# Binding a helix and a strand edge on a SnoaL-like protein

A helix lying beside a β-strand poses a mixed chemical problem. At this site on a SnoaL-like domain-containing protein, nonpolar side chains sit among charged residues and exposed backbone groups. A binder has to cover the greasy surface while compensating the polar groups it takes away from water.

The target sequence: MTTDSPAQTVQRLFPLLAEGNSAEAAALFADSVSFSIPHPPGIPWVPEVHSAEDMRTFFELLQTHVQAKEFDLRQVIAEGDDVVLIGRMVSQVKKTGRDIDTAFALHATVQDGLITRYHLYEDSYAVAQAYFGD

The starting design, a 78-residue minibinder: SNKELIEIILALIRELRRNGEEPTQKAIIDLYREKYGEDMSPELHKRIWTLIIYVGFYIIEFGEDATADEIVEYFGLD

The predicted pose of the binder on its target:
């Protein structure tokens, strides 16, 4: 099998997460990872991440705290080592039963067949309302 | 099988498109329940939900004329 493109590498991530395969999802990541998810203070599923091992922790925290309800991919933009996914996702916060319904963009970078950047942009107000709201 | 479910998913997407509806994951699953009964086990739901993700990536890249065989081969979903 030929080497996957950056887009192909990123594409494998989401079905693995859907299946709950956090270890296999983390294996797609390099030893050193640039991670960013802007979020309200006090959200329990966004840890400090620097490595593939930390990515596994992040994916496990997601499974602990949220339930994916919808993942609607609208566009994939790839240039060189960079991939941007654009879409909409809905995640239920398990603690509150409320949904985070947000447009998203995910900026990933893939080098030597491994993901080195995972920067998620989403509606942090929706996150705050779902988790902290009454 | 994965191939059989993907064949169904592709057909549901095409039906939604013919009806002028956006083939979101929710819309696809709702139409599946309508056609095949609402008796969807959690395991079947998760499997269909996950296969829709694979189909979505493939058709964005290669177009909605895709076949189940192409998708199964591309992602190794035997």
């Amino acid at each position: 099998m030929t080497t996957d493109s950056p887009a192909q590498t990123v594409q494998r991530l989401f079905p693995l997460l859907a299946e709950g395969n956090s270890a296999e999802a983390a294996a797609l990541f390099a030893d050193s990872v640039s991670f960013s998810i802007p979020h309200p203070p006090g959200i329990p599923w966004v840890p400090e991440v620097h490595s593939a091992e930390d990515m596994r922790t992040f994916f496990e925290l997601l499974q602990t705290h949220v339930q994916a309800k919808e993942f609607d991919l609208r566009q994939v933009i790839a240039e060189g080592d960079d991939v941007v996914l654009i879409g909409r996702m809905v995640s239920q916060v398990k603690k509150t039963g409320r949904d985070i319904d947000t447009a998203f963009a995910l900026h990933a970078t893939v080098q030597d067949g491994l993901i080195t950047r995972y920067h998620l942009y989403e509606d942090s107000y929706a996150v705050a309302q779902a988790y902290f709201g009454d | 099988s994965n191939k059989e479910l993907i064949e169904i998913i592709l057909a549901l997407i095409r039906e939604l498109r013919r009806n002028g509806e956006e083939p979101t994951q929710k819309a696809i699953i709702d139409l599946y329940r309508e056609k095949y009964g609402e008796d969807m086990s959690p395991e079947l739901h998760k499997r269909i939900w996950t296969l829709i993700i694979y189909v979505g990536f493939y058709i964005i890249e290669f177009g909605e004329d895709a076949t189940a065989d192409e998708i199964v081969e591309y992602f190794g979903l035997d």

All structures and outcomes here are computed predictions, plausible but untested by experiment. Each design adds mutations to the parent, the best binder so far, and replaces it only if predicted to bind better.

## The strand edge and the central helix

The first design, Q25→M/Y54→R/Y74→H, is predicted to reduce affinity. In the binder's helix 2, Q25 hydrogen-bonds to the backbone of target F71, which methionine's side chain cannot do. In helix 4, histidine loses the tyrosine's hydrogen bond to target Q8, while arginine at position 54 still rests on target P15. The lost bonds may explain the decline.

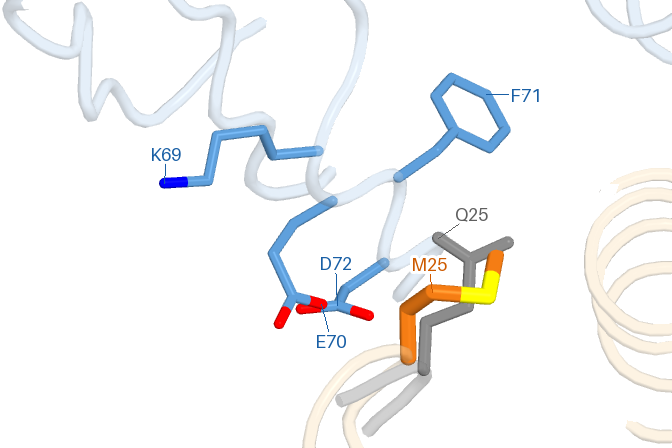
Q25→M beside target E70, F71 and D72, with the old side chain in gray, the new one in orange and target residues in blue. Each close-up shows one of several predicted models, with close polar atoms joined by dashes; the discussion ignores those that don't recur across predictions.

Introduced into the same parent, F57→L/I60→A/E61→K is a large predicted setback. On the binder's central helix 3, F57 reaches target F14, F71, L73, V76 and L85, and I60 lies along the strand, while E61 only grazes target Q11. Shrinking both nonpolar residues may cost too much packing, but the variant cannot be placed reliably enough to tell.

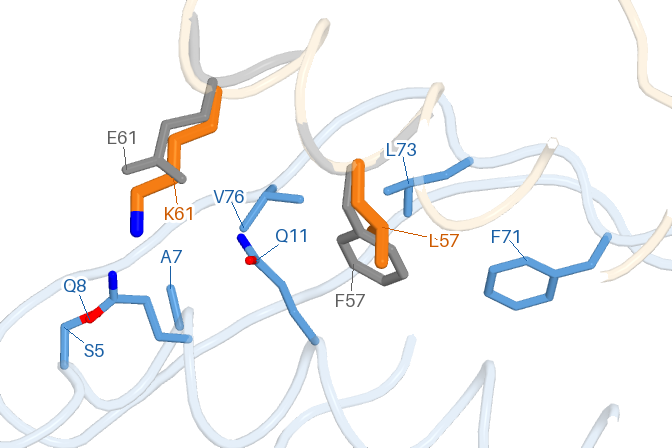
F57→L and E61→K, laid onto the parent's pose, near target Q8, Q11, F71 and L73.

The T50→I/I53→Q/F57→R variant is expected to bind far less strongly. In the parent, binder T50 touches the target helix, and binder I53 bridges target P15 and F71. The variant's pose is uncertain, though glutamine and arginine would bring polar groups to a surface poorly equipped to satisfy them.

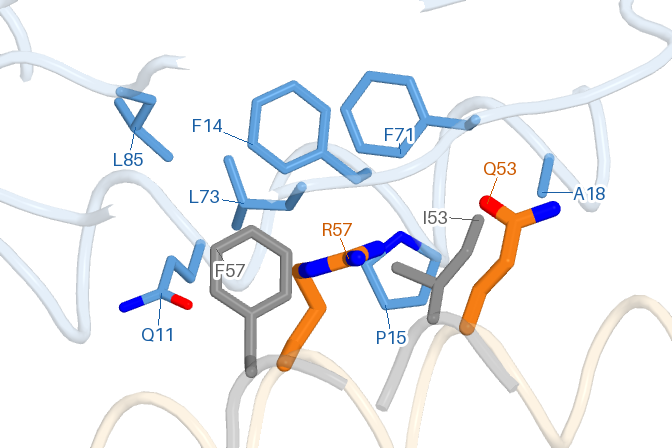
F57→R and I53→Q with target F14, P15, F71 and L73.

After K26→E/I53→T/F75→Y, computed affinity falls sharply. Binder K26 and F75 make only glancing contact in the parent, so suspicion falls on replacing the well-packed I53 with a shorter, more polar threonine. Again, there is no dependable pose to confirm it.

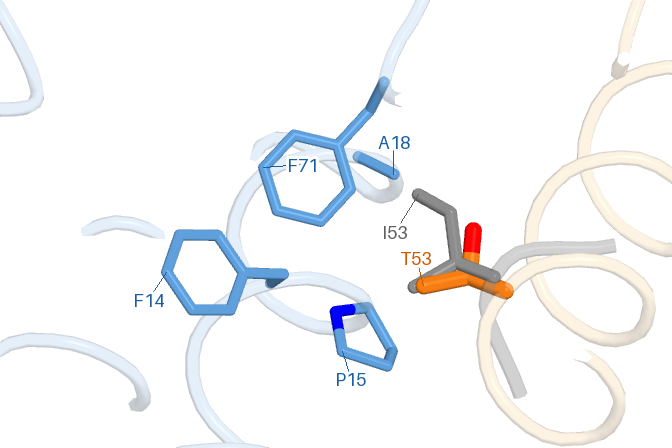
I53→T with target F14, P15, A18 and F71.

D39→K/T50→V/F57→S is predicted to enhance affinity. Serine gives up the phenylalanine's extensive packing, valine keeps contact with target A18 and E19, and binder loop position 39 has no steady partner before or after. Elsewhere, binder I53 gains target F14, and binder Y54 and E61 form hydrogen bonds to target E19 and Q11, respectively. A small residue at 57 may let the helix settle differently, although no mutation is tested alone. All three carry forward.

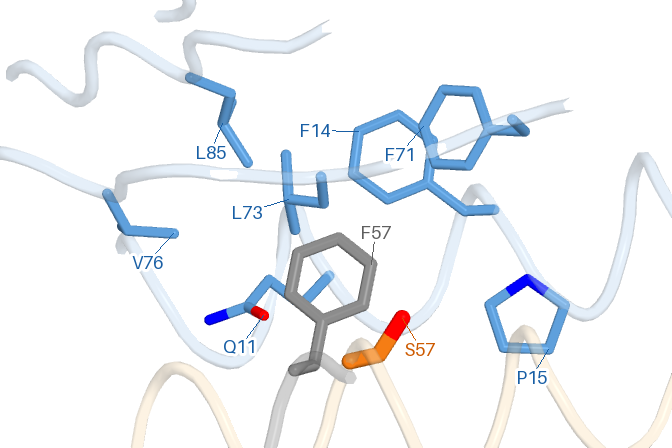
F57→S with target Q11, F14, P15, F71 and L73.

## The rim of the site

In this new parent, G37→P/I60→T/F75→W is modelled as a neutral change. Threonine adds a hydrogen bond to the backbone of target L73 but loses target V76. Tryptophan trades target P15 for Q8, Q11 and R12, and the loop proline makes no steady contact. With binder Y54 also losing its bond to target E19, gains and losses may cancel, and the parent stays.

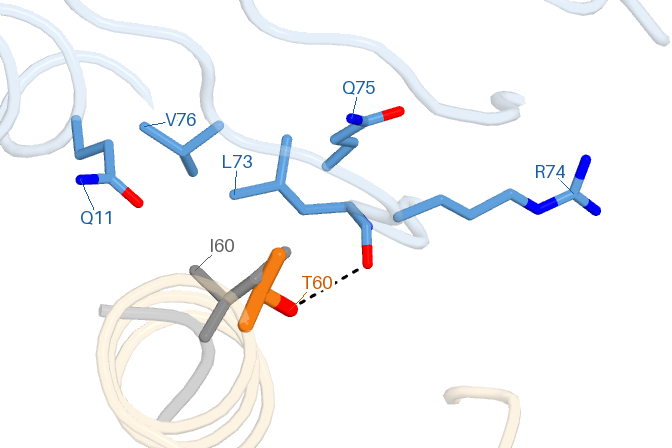
I60→T beside target L73, R74, Q75 and V76.

The K46→R/E61→Y/Y74→F variant is predicted to bind more strongly. Arginine hydrogen-bonds to the backbone of target A18, which lysine only brushed. Tyrosine at 61 exchanges a hydrogen bond to target Q11 for packing against A7 and Q11. Phenylalanine at 74 keeps target R12, adding a backbone hydrogen bond to it and contact with target Q8. Broader coverage of the target helix is a plausible reason, and this design becomes the parent.

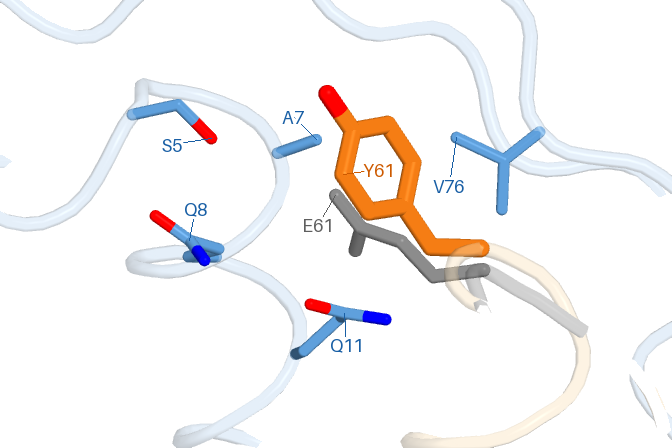
E61→Y beside target A7, Q8 and Q11.

Predicted affinity after E70→D/F74→Y/F75→W is about unchanged. Tyrosine replaces the phenylalanine's contacts with a hydrogen bond to target Q8, while tryptophan keeps target P15 and adds R12. Binder position 70 has no steady contact either way. Helix 4 seems to accept different aromatic rings, but these mutations are not kept.

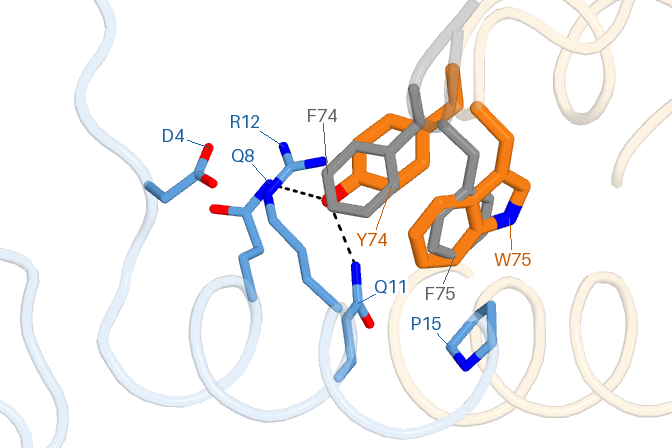
F74→Y and F75→W with target Q8, R12 and P15.

I60→T/E64→P/F75→W is expected to reduce affinity. Threonine again bonds to the backbone of target L73, now losing packing against target R74 and V76. Tryptophan adds target Q11 and R12, but binder F74 loses its backbone bond to that arginine. Since I60→T and F75→W were tolerated earlier, the cause could be the changed parent or the loop proline, which has no steady target contact.

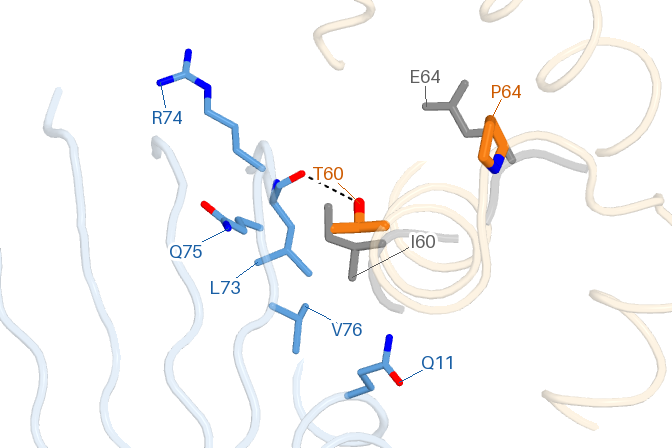
I60→T and E64→P with target L73, R74, Q75 and V76.

Introducing I59→L/I60→T/Y61→E is a predicted setback. Threonine loses target R74, and glutamate touches target Q8 in place of A7 and Q11. Binder position 59 stays out of the interface. Thinner nonpolar packing at this end of helix 3 may be responsible.

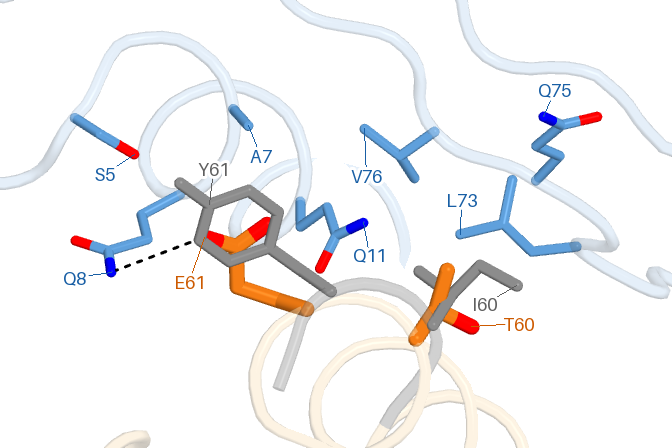
I60→T and Y61→E with target A7, Q8, Q11, L73 and V76.

## Along the target helix

The S57→D/Y58→R/F62→Y variant is computed to bind much less strongly. Aspartate keeps serine's backbone bond to target Q11 but loses target P15. The backbone bond from binder 58 to target Q11 disappears, as does packing between binder 62 and target Q8. A carboxylate near nonpolar surface may add a cost of its own, because it is hard to strip of water.

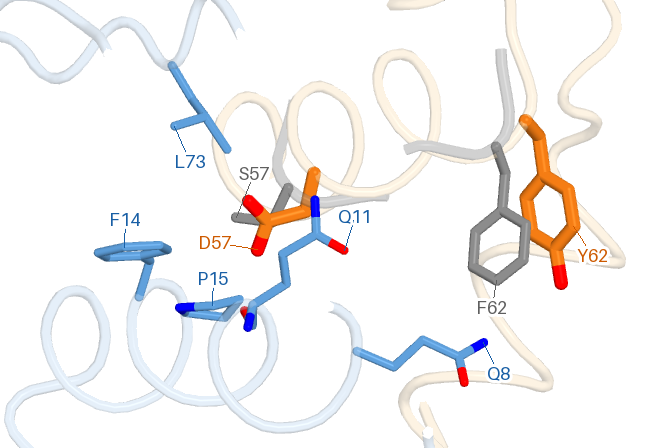
S57→D and F62→Y near target Q8, Q11, F14 and P15.

After K26→H/W49→D/I53→L, modelled affinity is greatly reduced. Binder W49 spans target A18, A68 and K69 and hydrogen-bonds to the K69 backbone, and aspartate keeps none of this. Leucine holds target P15 and F71 but loses F14 and A18. Histidine preserves the backbone bond to target E70, making the helix 3 mutations the likelier causes.

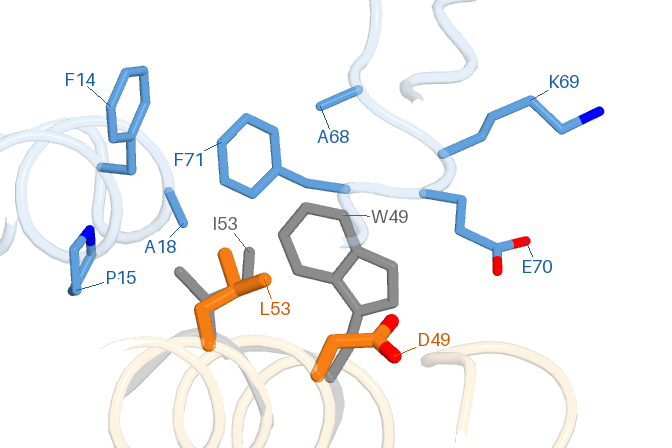
I53→L and W49→D with target F14, A18, K69 and F71.

E22→L/R46→I/F74→D is predicted to lower affinity. Leucine removes the binder loop's salt bridge to target R74, and isoleucine loses the bond to target A18. Aspartate gains a salt bridge to target R12 at the expense of aromatic packing. The new charge pair apparently cannot cover the combined losses.

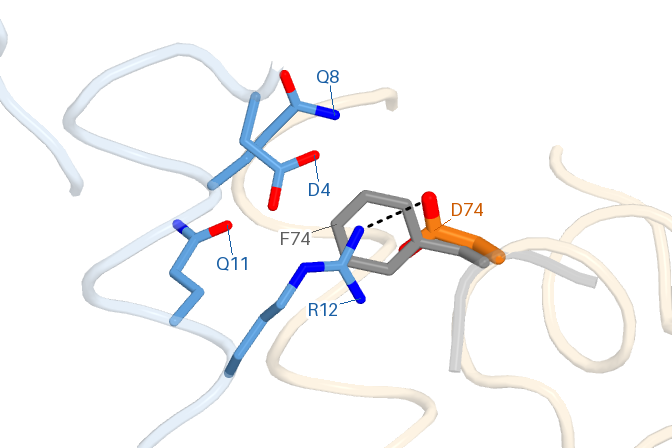
F74→D beside target Q8, Q11 and R12.

Introduced into the parent, R46→Q/Y61→F/F62→Y is computed to be neutral. Glutamine loses the bond to target A18, but phenylalanine at 61 extends its packing to target V76 and L85. Tyrosine at 62 turns a packing contact with target Q8 into a hydrogen bond. These exchanges seem to balance, and the parent is retained.

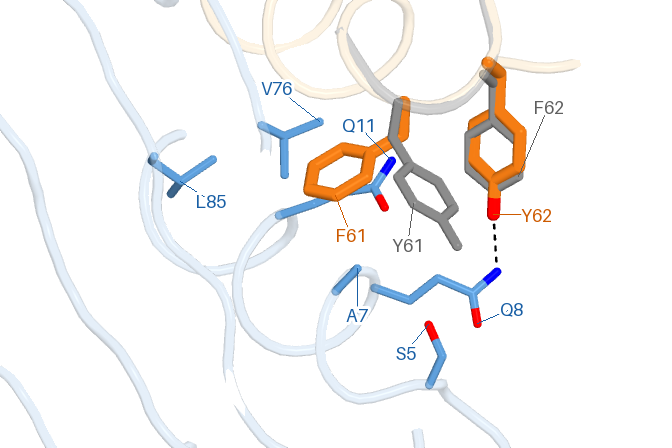
Y61→F and F62→Y with target A7, Q8, V76 and L85.

The K26→R/W49→F/S57→F variant is predicted to bind far more weakly. Arginine forms a salt bridge to target E70, and phenylalanine at 57 recovers much of its original packing. However, position 49 loses target A18 and the bond to target K69, while binder I53 and F75 lose contacts on the target helix. Filling one patch may pull the binder away from another.

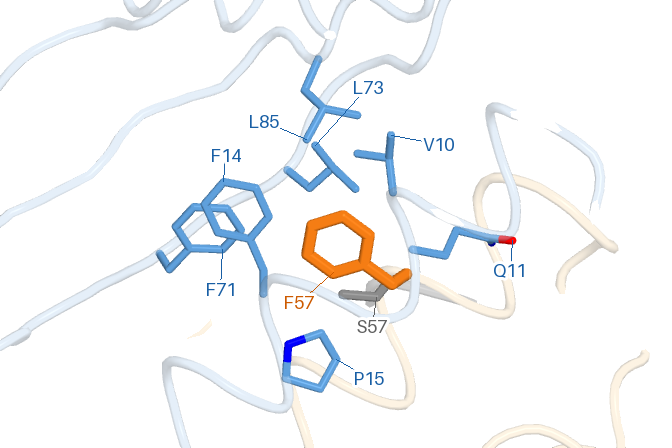
S57→F among target Q11, F14, F71, L73 and L85.

Expected affinity after W49→F/F74→Y/F75→W drops steeply. The helix 4 mutations make the same contacts as in the earlier neutral design that contained both, which points strongly to W49→F. Phenylalanine is smaller than tryptophan and lacks its ring NH, and it again loses both target A18 and the bond to the target K69 backbone.

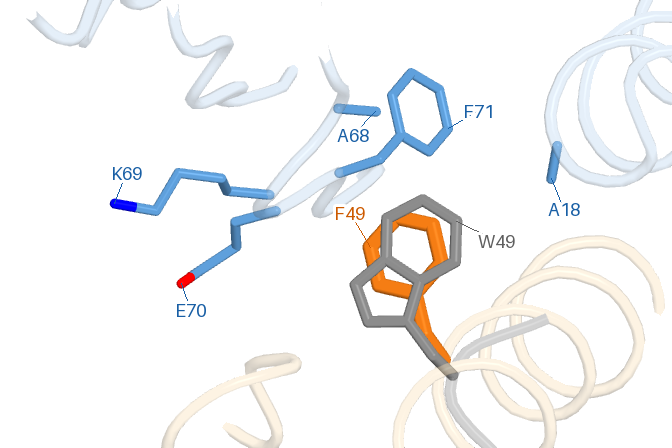
W49→F with target A18, A68, K69 and E70.

## The polar side of the strand

Q25→M/K26→Q/Y58→Q is predicted to reduce affinity greatly. Methionine once more forfeits the bond to the backbone of target F71. Binder positions 26 and 58 lose their backbone bonds to target E70 and Q11, and binder E22 loses its salt bridge. Because the mutations leave backbone groups intact, those losses suggest a shift in how the binder sits.

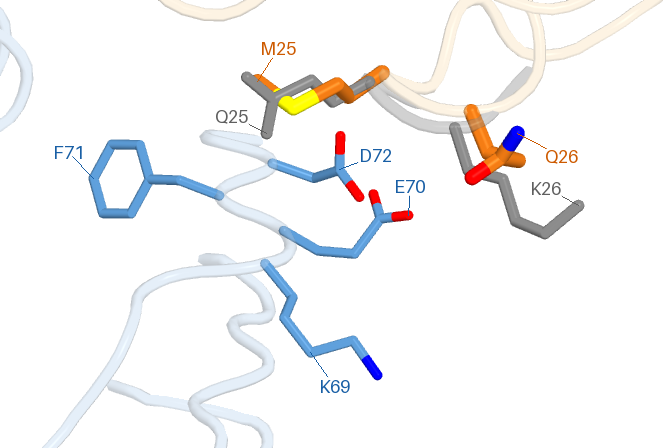
Q25→M and K26→Q beside target E70, F71 and D72.

Introducing E22→R/G56→D/Y58→H is a modelled setback. Arginine pairs with target D72, but places a positive charge near target R74, the glutamate's former partner. Aspartate finds no steady contact where glycine skimmed target L73, and histidine loses the backbone bond to target Q11. Binder T24 and Q25 also lose strand contacts, perhaps because the charge reversal disturbs the loop.

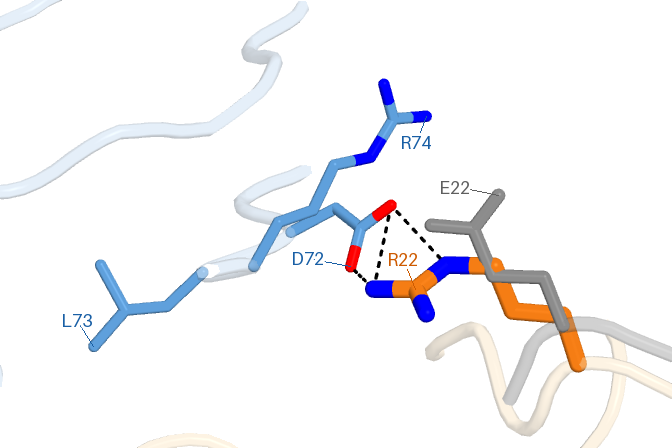
E22→R near target D72, L73 and R74.

## The whole interface

The best design overall combines D39→K/T50→V/F57→S with K46→R/E61→Y/Y74→F. It is predicted to bind far better than the starting design, and its interface is modelled with confidence.

Its sequence: SNKELIEIILALIRELRRNGEEPTQKAIIDLYREKYGEKMSPELHRRIWVLIIYVGSYIIYFGEDATADEIVEFFGLD

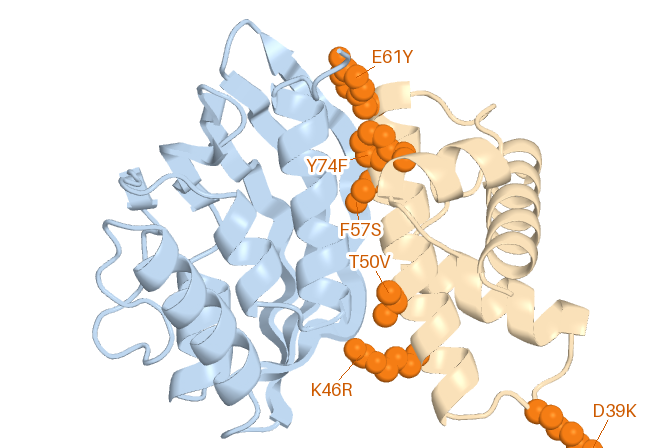
The final complex, with the target in pale blue, the binder in pale orange and side chains that differ from the start as orange spheres.

The predictions favor a binder that bridges the target's helix and strand while satisfying the strand's exposed backbone. The clearest case is tryptophan at binder position 49, which supplies both packing and a hydrogen bond. Other preferences are inferred from grouped mutations: glutamine at 25 for the backbone of target F71, glutamate at 22 opposite target R74, and isoleucine at 53 against target F14, P15, A18 and F71. At binder position 57, small, uncharged serine fares best, even though phenylalanine touches more of the target.

The rim looks more forgiving. The predictions favor aromatic residues at binder positions 61, 62, 74 and 75, with some freedom in the choice of ring, along with tyrosines at 54 and 58 and isoleucine at 60. They argue against shrinking binder W49, putting polar side chains at 53, adding bulk or charge at 57, or placing a positive charge beside target R74.